Binder mutations at a strand edge of peroxiredoxin bcp1

An exposed β-strand edge poses a mixed chemical problem: its backbone needs hydrogen-bond partners, while the side chains around it range from nonpolar to charged. The site studied here is such an edge, bordered by helices and loops, on the thioredoxin domain of Schizosaccharomyces pombe peroxiredoxin bcp1. All structures and binding effects are predicted by computation, and none has been measured experimentally.

Target sequence: IQVGDVIPDITLPDEDGTSIRLRDITANKGLVIFAYPKASTPGCTKQGCGFRDNYPKIQASDYEVLGLSFDTSKAQKAFKDKQNFPYHLLSDPKGELIKKLGAEKPGGGKLFRSHWIFEKGTG

Starting minibinder, 67 residues: GEFIFPVYNAESLEAYRTPNGHLKIILRDKKGEIENIITFPKTIEAESISIEREGDYQYAIVRYRRQ

Backbone model:
Amino acid sequence: IQVGDVIPDITLPDEDGTSIRLRDITANKGLVIFAYPKASTPGCTKQGCGFRDNYPKIQASDYEVLGLSFDTSKAQKAFKDKQNFPYHLLSDPKGELIKKLGAEKPGGGKLFRSHWIFEKGTG
Amino acid sequence: GEFIFPVYNAESLEAYRTPNGHLKIILRDKKGEIENIITFPKTIEAESISIEREGDYQYAIVRYRRQ
Repeated sequence: IQVGDVIPDITLPDEDGTSIRLRDITANKGLVIFAYPKASTPGCTKQGCGFRDNYPKIQASDYEVLGLSFDTSKAQKAFKDKQNFPYHLLSDPKGELIKKLGAEKPGGGKLFRSHWIFEKGTG
Repeated sequence: GEFIFPVYNAESLEAYRTPNGHLKIILRDKKGEIENIITFPKTIEAESISIEREGDYQYAIVRYRRQ
């Protein structure tokens, strides 16, 4: 498995349950994915708010941002709404994408806080 | 170019290129435990990497060029 080489062809629900296919995004834009251990916790909130505050710059560089964690869509929605995140949060309870990107800690069920950058056209 | 990554509880950083060519940055806490991992496409070369603090927020600032 080559982390960061080509984005996996994976589709996951966002905070509203809407299916997001990663390669549809990277066909047109670069993509930053950031993963966090658990929605609505202090460290994860600081991370997400930092992306929120810098989102205009990221978009100006022709990149999109997606959050990622084991949380349900419902938990992601609560997190996004409370913090006013302008980007979507992917729900990955089974760790399909988290495992493919190599963020899962030994023993499973937990992840390293991580960021990945994918260039436009890598899908 | 420049990437700005919000990070958490980072006290030190280490950067290296993986065997398959990806730039990777490992950020560690006071105890040396991994707190953040940043992985880049093969086409990215870092010119500088720094950790900056602004109040209660931390950022990894990566200035780069594309190959």

In the starting model, binder strand 4 pairs with the target through backbone hydrogen bonds from I37 and T39 to target R113, H115 and I117. On binder strand 1, F3 and F5 cover target I117, and P6 meets a target helix. Each mutant is made from and compared with the parent, the best design so far. Mutations always refer to the binder.

P6R/E35L/Y57N is predicted to be very harmful, and the starting design remains the parent. In the parent, P6 fits against target Q47, G50 and F51, Y57 rests on target K46 and C49, and E35 only grazes target R113. The mutant has no reliable bound arrangement to inspect. A long, charged arginine may fit poorly in the proline's place, but the three effects cannot be separated.

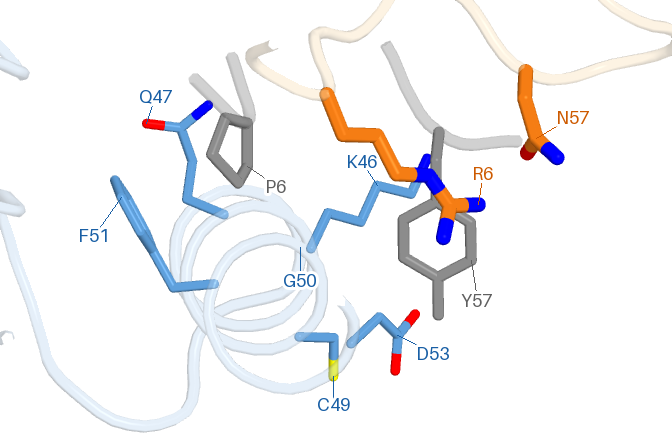
P6R and Y57N near target K46, Q47, G50 and F51, with old side chains gray, new ones orange and target residues blue. Throughout, dashed lines are the polar contacts of just the one model drawn; only those that persist from model to model count as bonds in the text.

With K42H, computed binding goes up. The loop lysine simply lies against target D5, whereas histidine keeps that contact and adds hydrogen bonds through both side chain and backbone. The imidazole can donate a hydrogen bond to aspartate, which plausibly helps in this setting. This mutant becomes the parent.

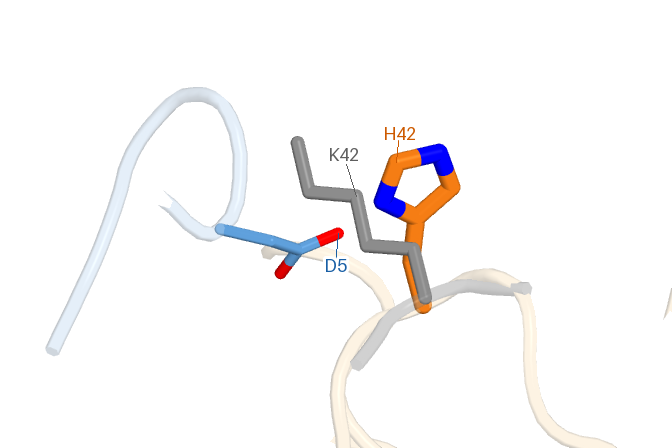
K42H beside target D5.

T39I makes computed binding go down and is not retained. Isoleucine preserves the strand pairing with target H115 and I117 and the packing on target W116. Nearby, binder N36 replaces binder Y8 against target R113. These small differences do not clearly explain the loss.

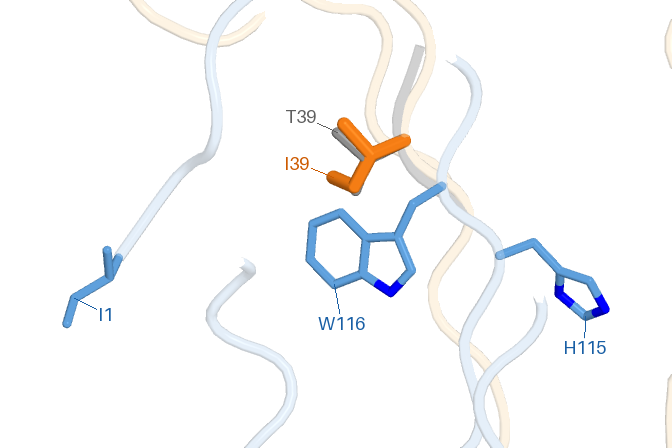
T39I with target I1, H115 and W116.

N36Y is predicted to be strongly harmful. The strand 4 asparagine hardly reaches the target, while tyrosine hydrogen-bonds to target Q47 and H115 and packs along target R113 and S114. However, binder P6 and H42 lose their backbone hydrogen bonds, and binder Y8 leaves target G43. The ring may win its contacts by displacing its neighbors, and the parent stands.

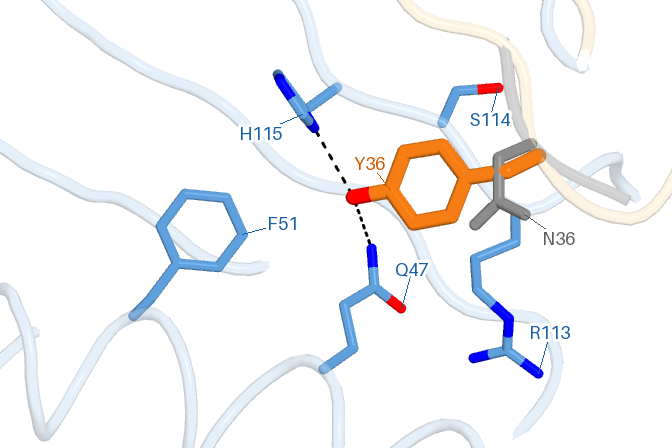
N36Y among target Q47, R113, S114 and H115.

Computed binding for I4S/Y59D/R66Y goes down sharply, leaving the parent in place. Position 4 stays marginal near target N54, and position 59 gives up its faint contact with the target helix. On strand 6, Y66 still hydrogen-bonds to target Y63 but cannot reproduce the arginine's salt bridge with target E119. The lost charge pair is one possible cause, and weaker support for the binder's own sheet is another.

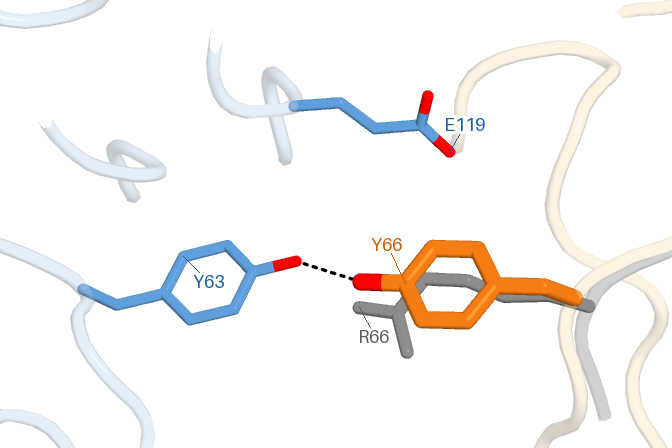
R66Y with target Y63 and E119.

P6V/H22W/T39F is also predicted to be very harmful and is dropped. Valine retains the proline's contacts with target Q47 and G50 but loses target F51. On strand 3, W22 trades a hydrogen bond to target D5 for packing on target I1, D5 and F118. F39 also reaches target I1, while binder H42 loses its backbone bond. Two new aromatic rings may crowd the target's N-terminal segment.

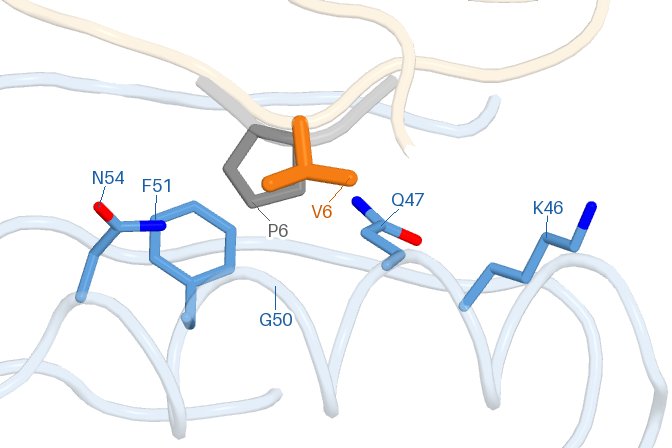
P6V facing target Q47, G50 and F51.

H22M/T39I/H42K is predicted to be helpful and supplies the next parent. Methionine gives up the histidine's hydrogen bond to target D5 and lies across target G4 and D5. I39 maintains the strand pairing, and the restored K42 keeps a backbone bond to target D5. Binder N20 gains a hydrogen bond to the backbone of target V3, and binder F3 reaches target V32. A flexible methionine may let the target's N-terminal loop settle, although it is not tested alone. The earlier cost of T39I is either offset or dependent on its surroundings.

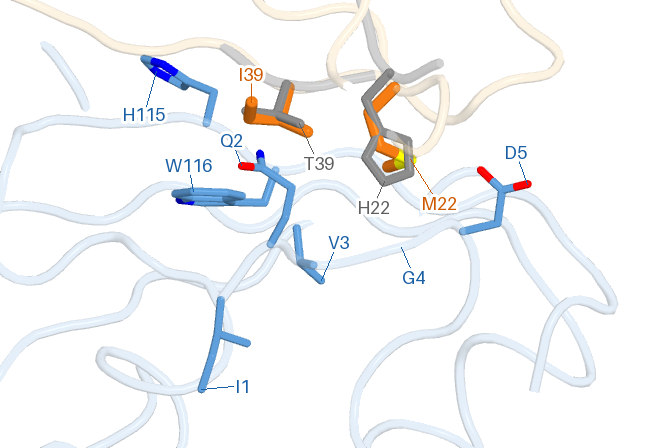
T39I and H22M near target V3, G4, D5 and W116.

F3Y/I39V/K42Y sends computed binding down steeply and is discarded. Y3 hydrogen-bonds to target Y63 but loses the phenylalanine's packing on target V32, Y63 and I117, suggesting that a hydroxyl suits this nonpolar patch poorly. V39 keeps the isoleucine's contacts. Y42 moves from target D5 to target V3, and binder N20 and M22 lose their hold on the same loop.

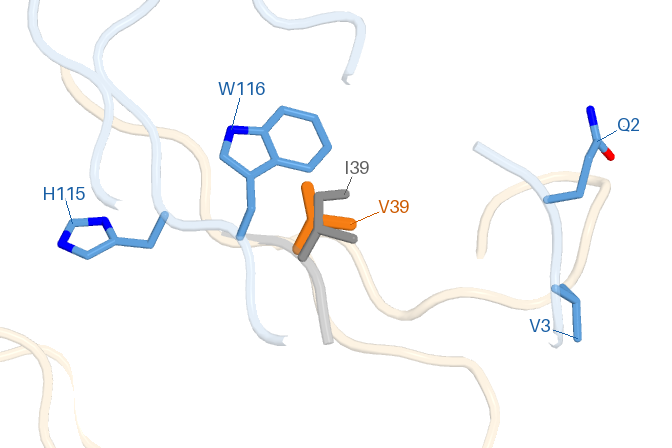
I39V with target V3, H115 and W116.

E35S is predicted to be harmless, with essentially no change, so the parent is kept. Glutamate and serine both only brush target R113, which suggests that the negative charge contributes little there. Binder N36 loses its contacts and binder P6 regains a backbone bond to target H115, with no evident net effect.

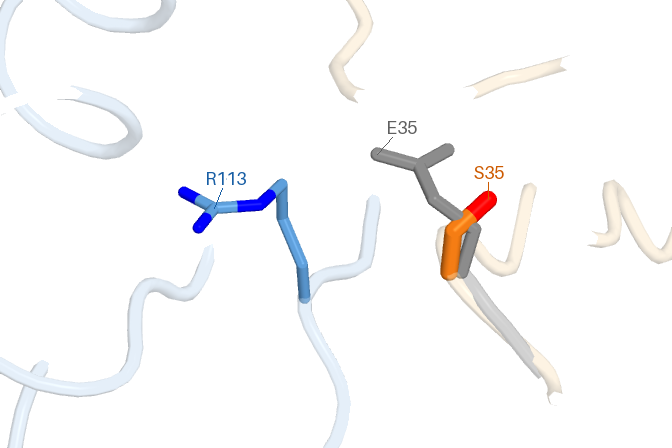
E35S near target R113.

For F3L/E35S/Y57M, computed binding goes up, and all three mutations are carried forward. Leucine still covers target Y63 and I117, though no longer target V32. Methionine takes over the tyrosine's packing on target K46, whose hydrocarbon stem can accept a nonpolar partner, and S35 stays peripheral. Binder I37 now meets target S114, I44 meets target E119, and Y64 hydrogen-bonds to target Y63. Since E35S alone is neutral, the two slimmer side chains may let the binder seat better, but their shares are unknown.

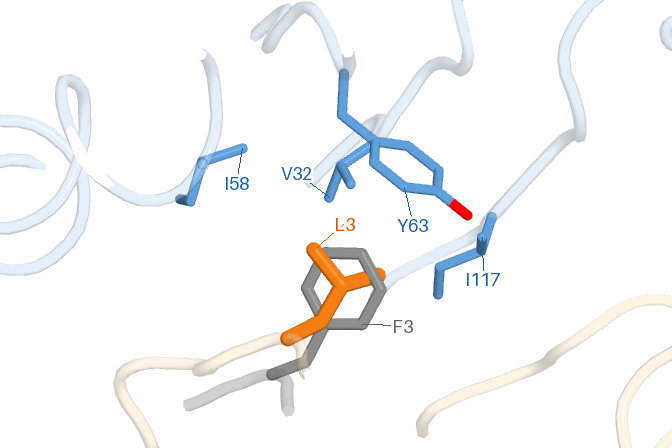
F3L among target V32, I58, Y63 and I117.

A large drop comes with I39W/K42H/T43R: computed binding goes down, and the parent holds. Tryptophan keeps the strand pairing and the contact with target W116, but binder I37 leaves target S114. H42 scarcely reaches target D5 and forms none of its earlier hydrogen bonds, while position 43 remains marginal. The bulky indole may disturb the fit, and histidine's benefit at 42 seems to depend on context.

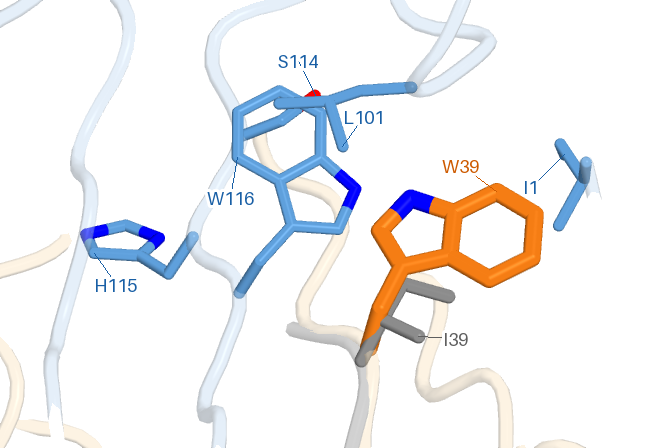
I39W beside target S114, H115 and W116.

L3F/M22N/I38V is predicted to be severely harmful and is set aside. F3 contacts target Y63 and I117 as leucine does, and the shorter V38 still meets target H115. N22 exchanges packing on target G4 for a hydrogen bond to the backbone of target V3. Binder I44 and Y64 lose their contacts, so the new polar bond may come with poorer seating overall.

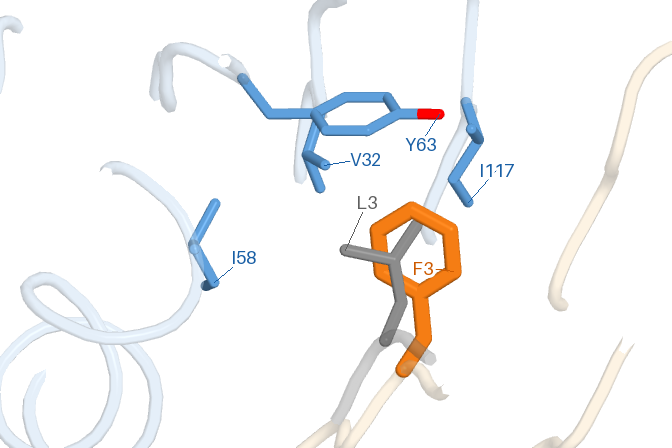
L3F with target V32, Y63 and I117.

Under E2Q/I34Q/P41Y, computed binding goes down heavily, and the parent is retained. Position 2 loses a faint contact with target S61, and Q34 puts a polar group in place of isoleucine against target F112. Y41 leaves target D5, stays on target I117 and reaches target Y63 and E119. The whole binder shifts, pulling its L3, N20 and M22 from their partners. A new salt bridge from binder E33 to target K105 apparently cannot compensate.

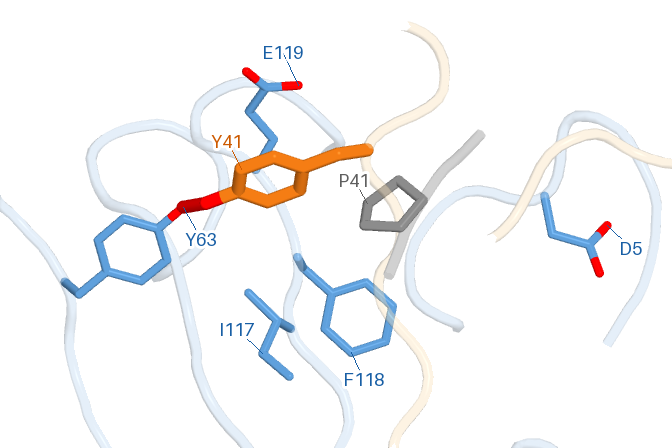
P41Y near target D5, Y63, I117 and E119.

I37T/K42H/M57G is predicted to do great harm and is not adopted. Threonine keeps the backbone pairing but loses the isoleucine's packing on target F112 and S114. Glycine has no side chain to lay on target K46, and H42 lacks the lysine's backbone bond to target D5. Strand pairing alone thus appears insufficient, though glycine could also weaken the binder's sheet.

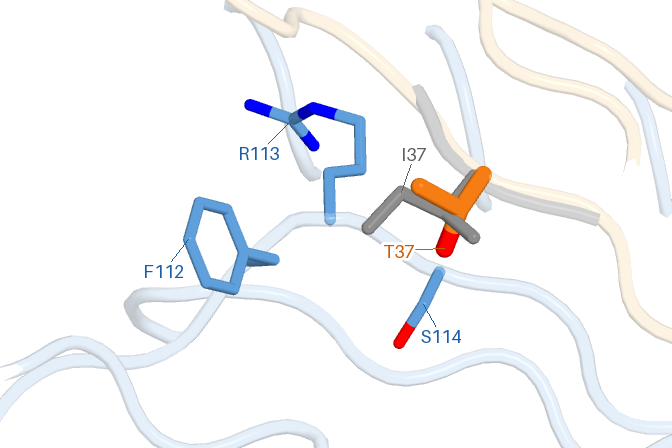
I37T against target F112, R113 and S114.

P41A makes computed binding go down by a wide margin, so proline stays. Alanine still touches target D5 but no longer reaches target I117. This single mutation shows that the position matters, probably because the proline ring both covers a nonpolar side chain and stiffens the loop after strand 4.

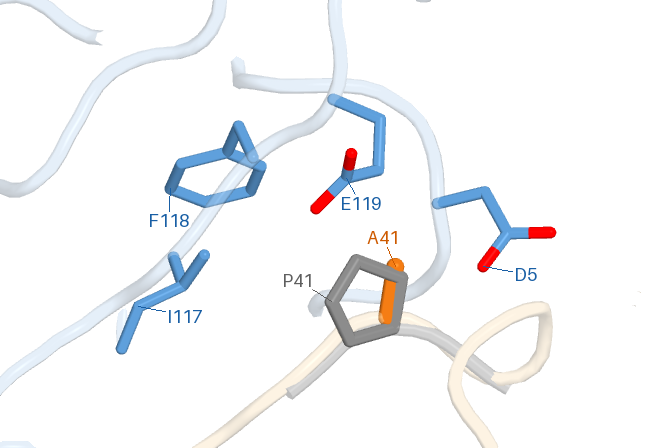
P41A with target D5 and I117.

T43K is predicted to be harmful and is left out. The loop threonine sits at the fringe of target D5 and E119, and lysine makes no lasting contact with either acid. Binder I44 and Y64 also lose their contacts, despite some gains along strand 1. Placing a positive charge near acidic residues evidently does not ensure a salt bridge.

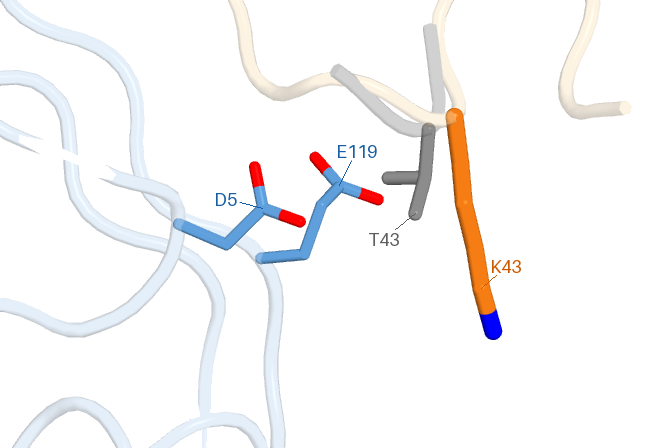
T43K near target D5 and E119.

K42R leaves computed binding about level and is predicted to be harmless; the parent does not change. Arginine keeps the lysine's packing and backbone bond with target D5 and adds a salt bridge. An exposed charge pair may gain little over the interactions with water that it replaces.

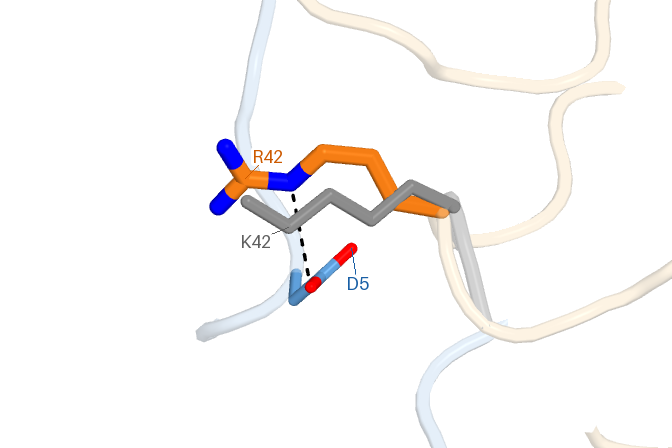
K42R beside target D5.

With L3F/T18I/M57R, computed binding goes down, and the parent stands. Phenylalanine keeps the leucine's partners, and position 18 on strand 2 only skims target Q2. R57 leaves target K46 and forms a salt bridge with target D53, but also lies near the like charge of target R52. Binder I44 and Y64 again lose their contacts, as does I37 with target S114. Either the mixed charges or the larger residue at 3 could contribute.

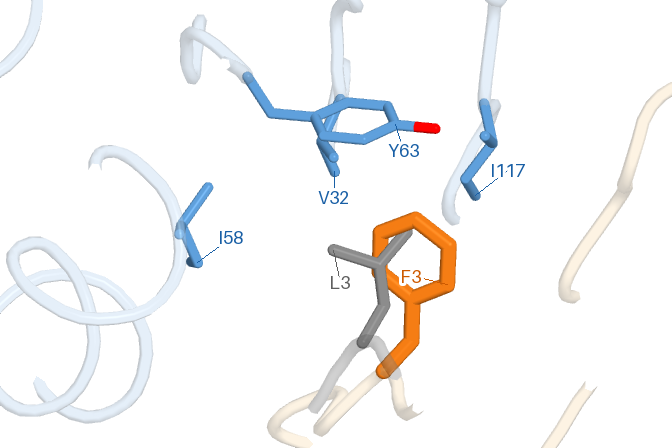
L3F shown with target I58, Y63 and I117.

The best design overall is the parent obtained with F3L/E35S/Y57M. It differs from the start by F3L/H22M/E35S/T39I/Y57M, and its computed binding is far better, with a confidently modelled interface.

Final sequence: GELIFPVYNAESLEAYRTPNGMLKIILRDKKGEISNIIIFPKTIEAESISIEREGDMQYAIVRYRRQ

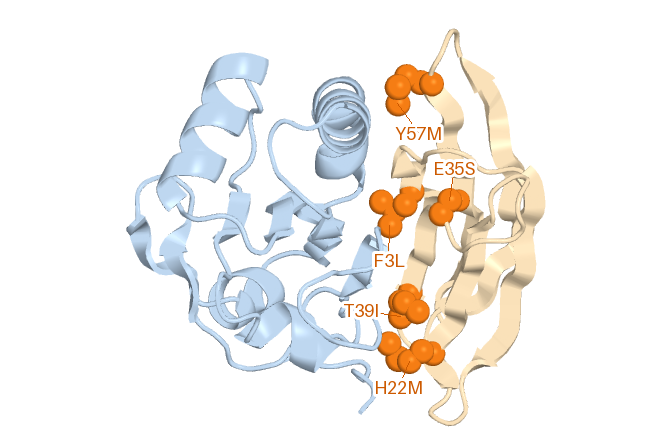
The final complex, with the target pale blue, the binder pale orange and side chains that differ from the start as orange spheres.

The predictions favor a binder that pairs its backbone with target R113, H115 and I117 through positions 37 and 39 and surrounds that pairing with nonpolar packing. Binder I34 and I37 cover target F112, I39 meets target W116, and L3, F5, F40 and P41 gather around target I117, with the clearest evidence for P41. Compact P6 fits the target helix, and flexible methionines at 22 and 57 lie on target G4 and K46. Polar contacts hold the margins: binder N20 to the backbone of target V3, Y64 and R66 to target Y63, R66 to target E119, and lysine or arginine at 42 to target D5. Position 35 tolerates serine or glutamate.

The predictions disfavor tyrosine at binder position 36, alanine at 41 and lysine at 43. Less firmly, because the mutations come in groups, they disfavor large aromatics at 22 and 39, replacing P6, and polar groups at 3, 34 and 37. An added hydrogen bond or salt bridge offers little predicted benefit when it costs the existing fit.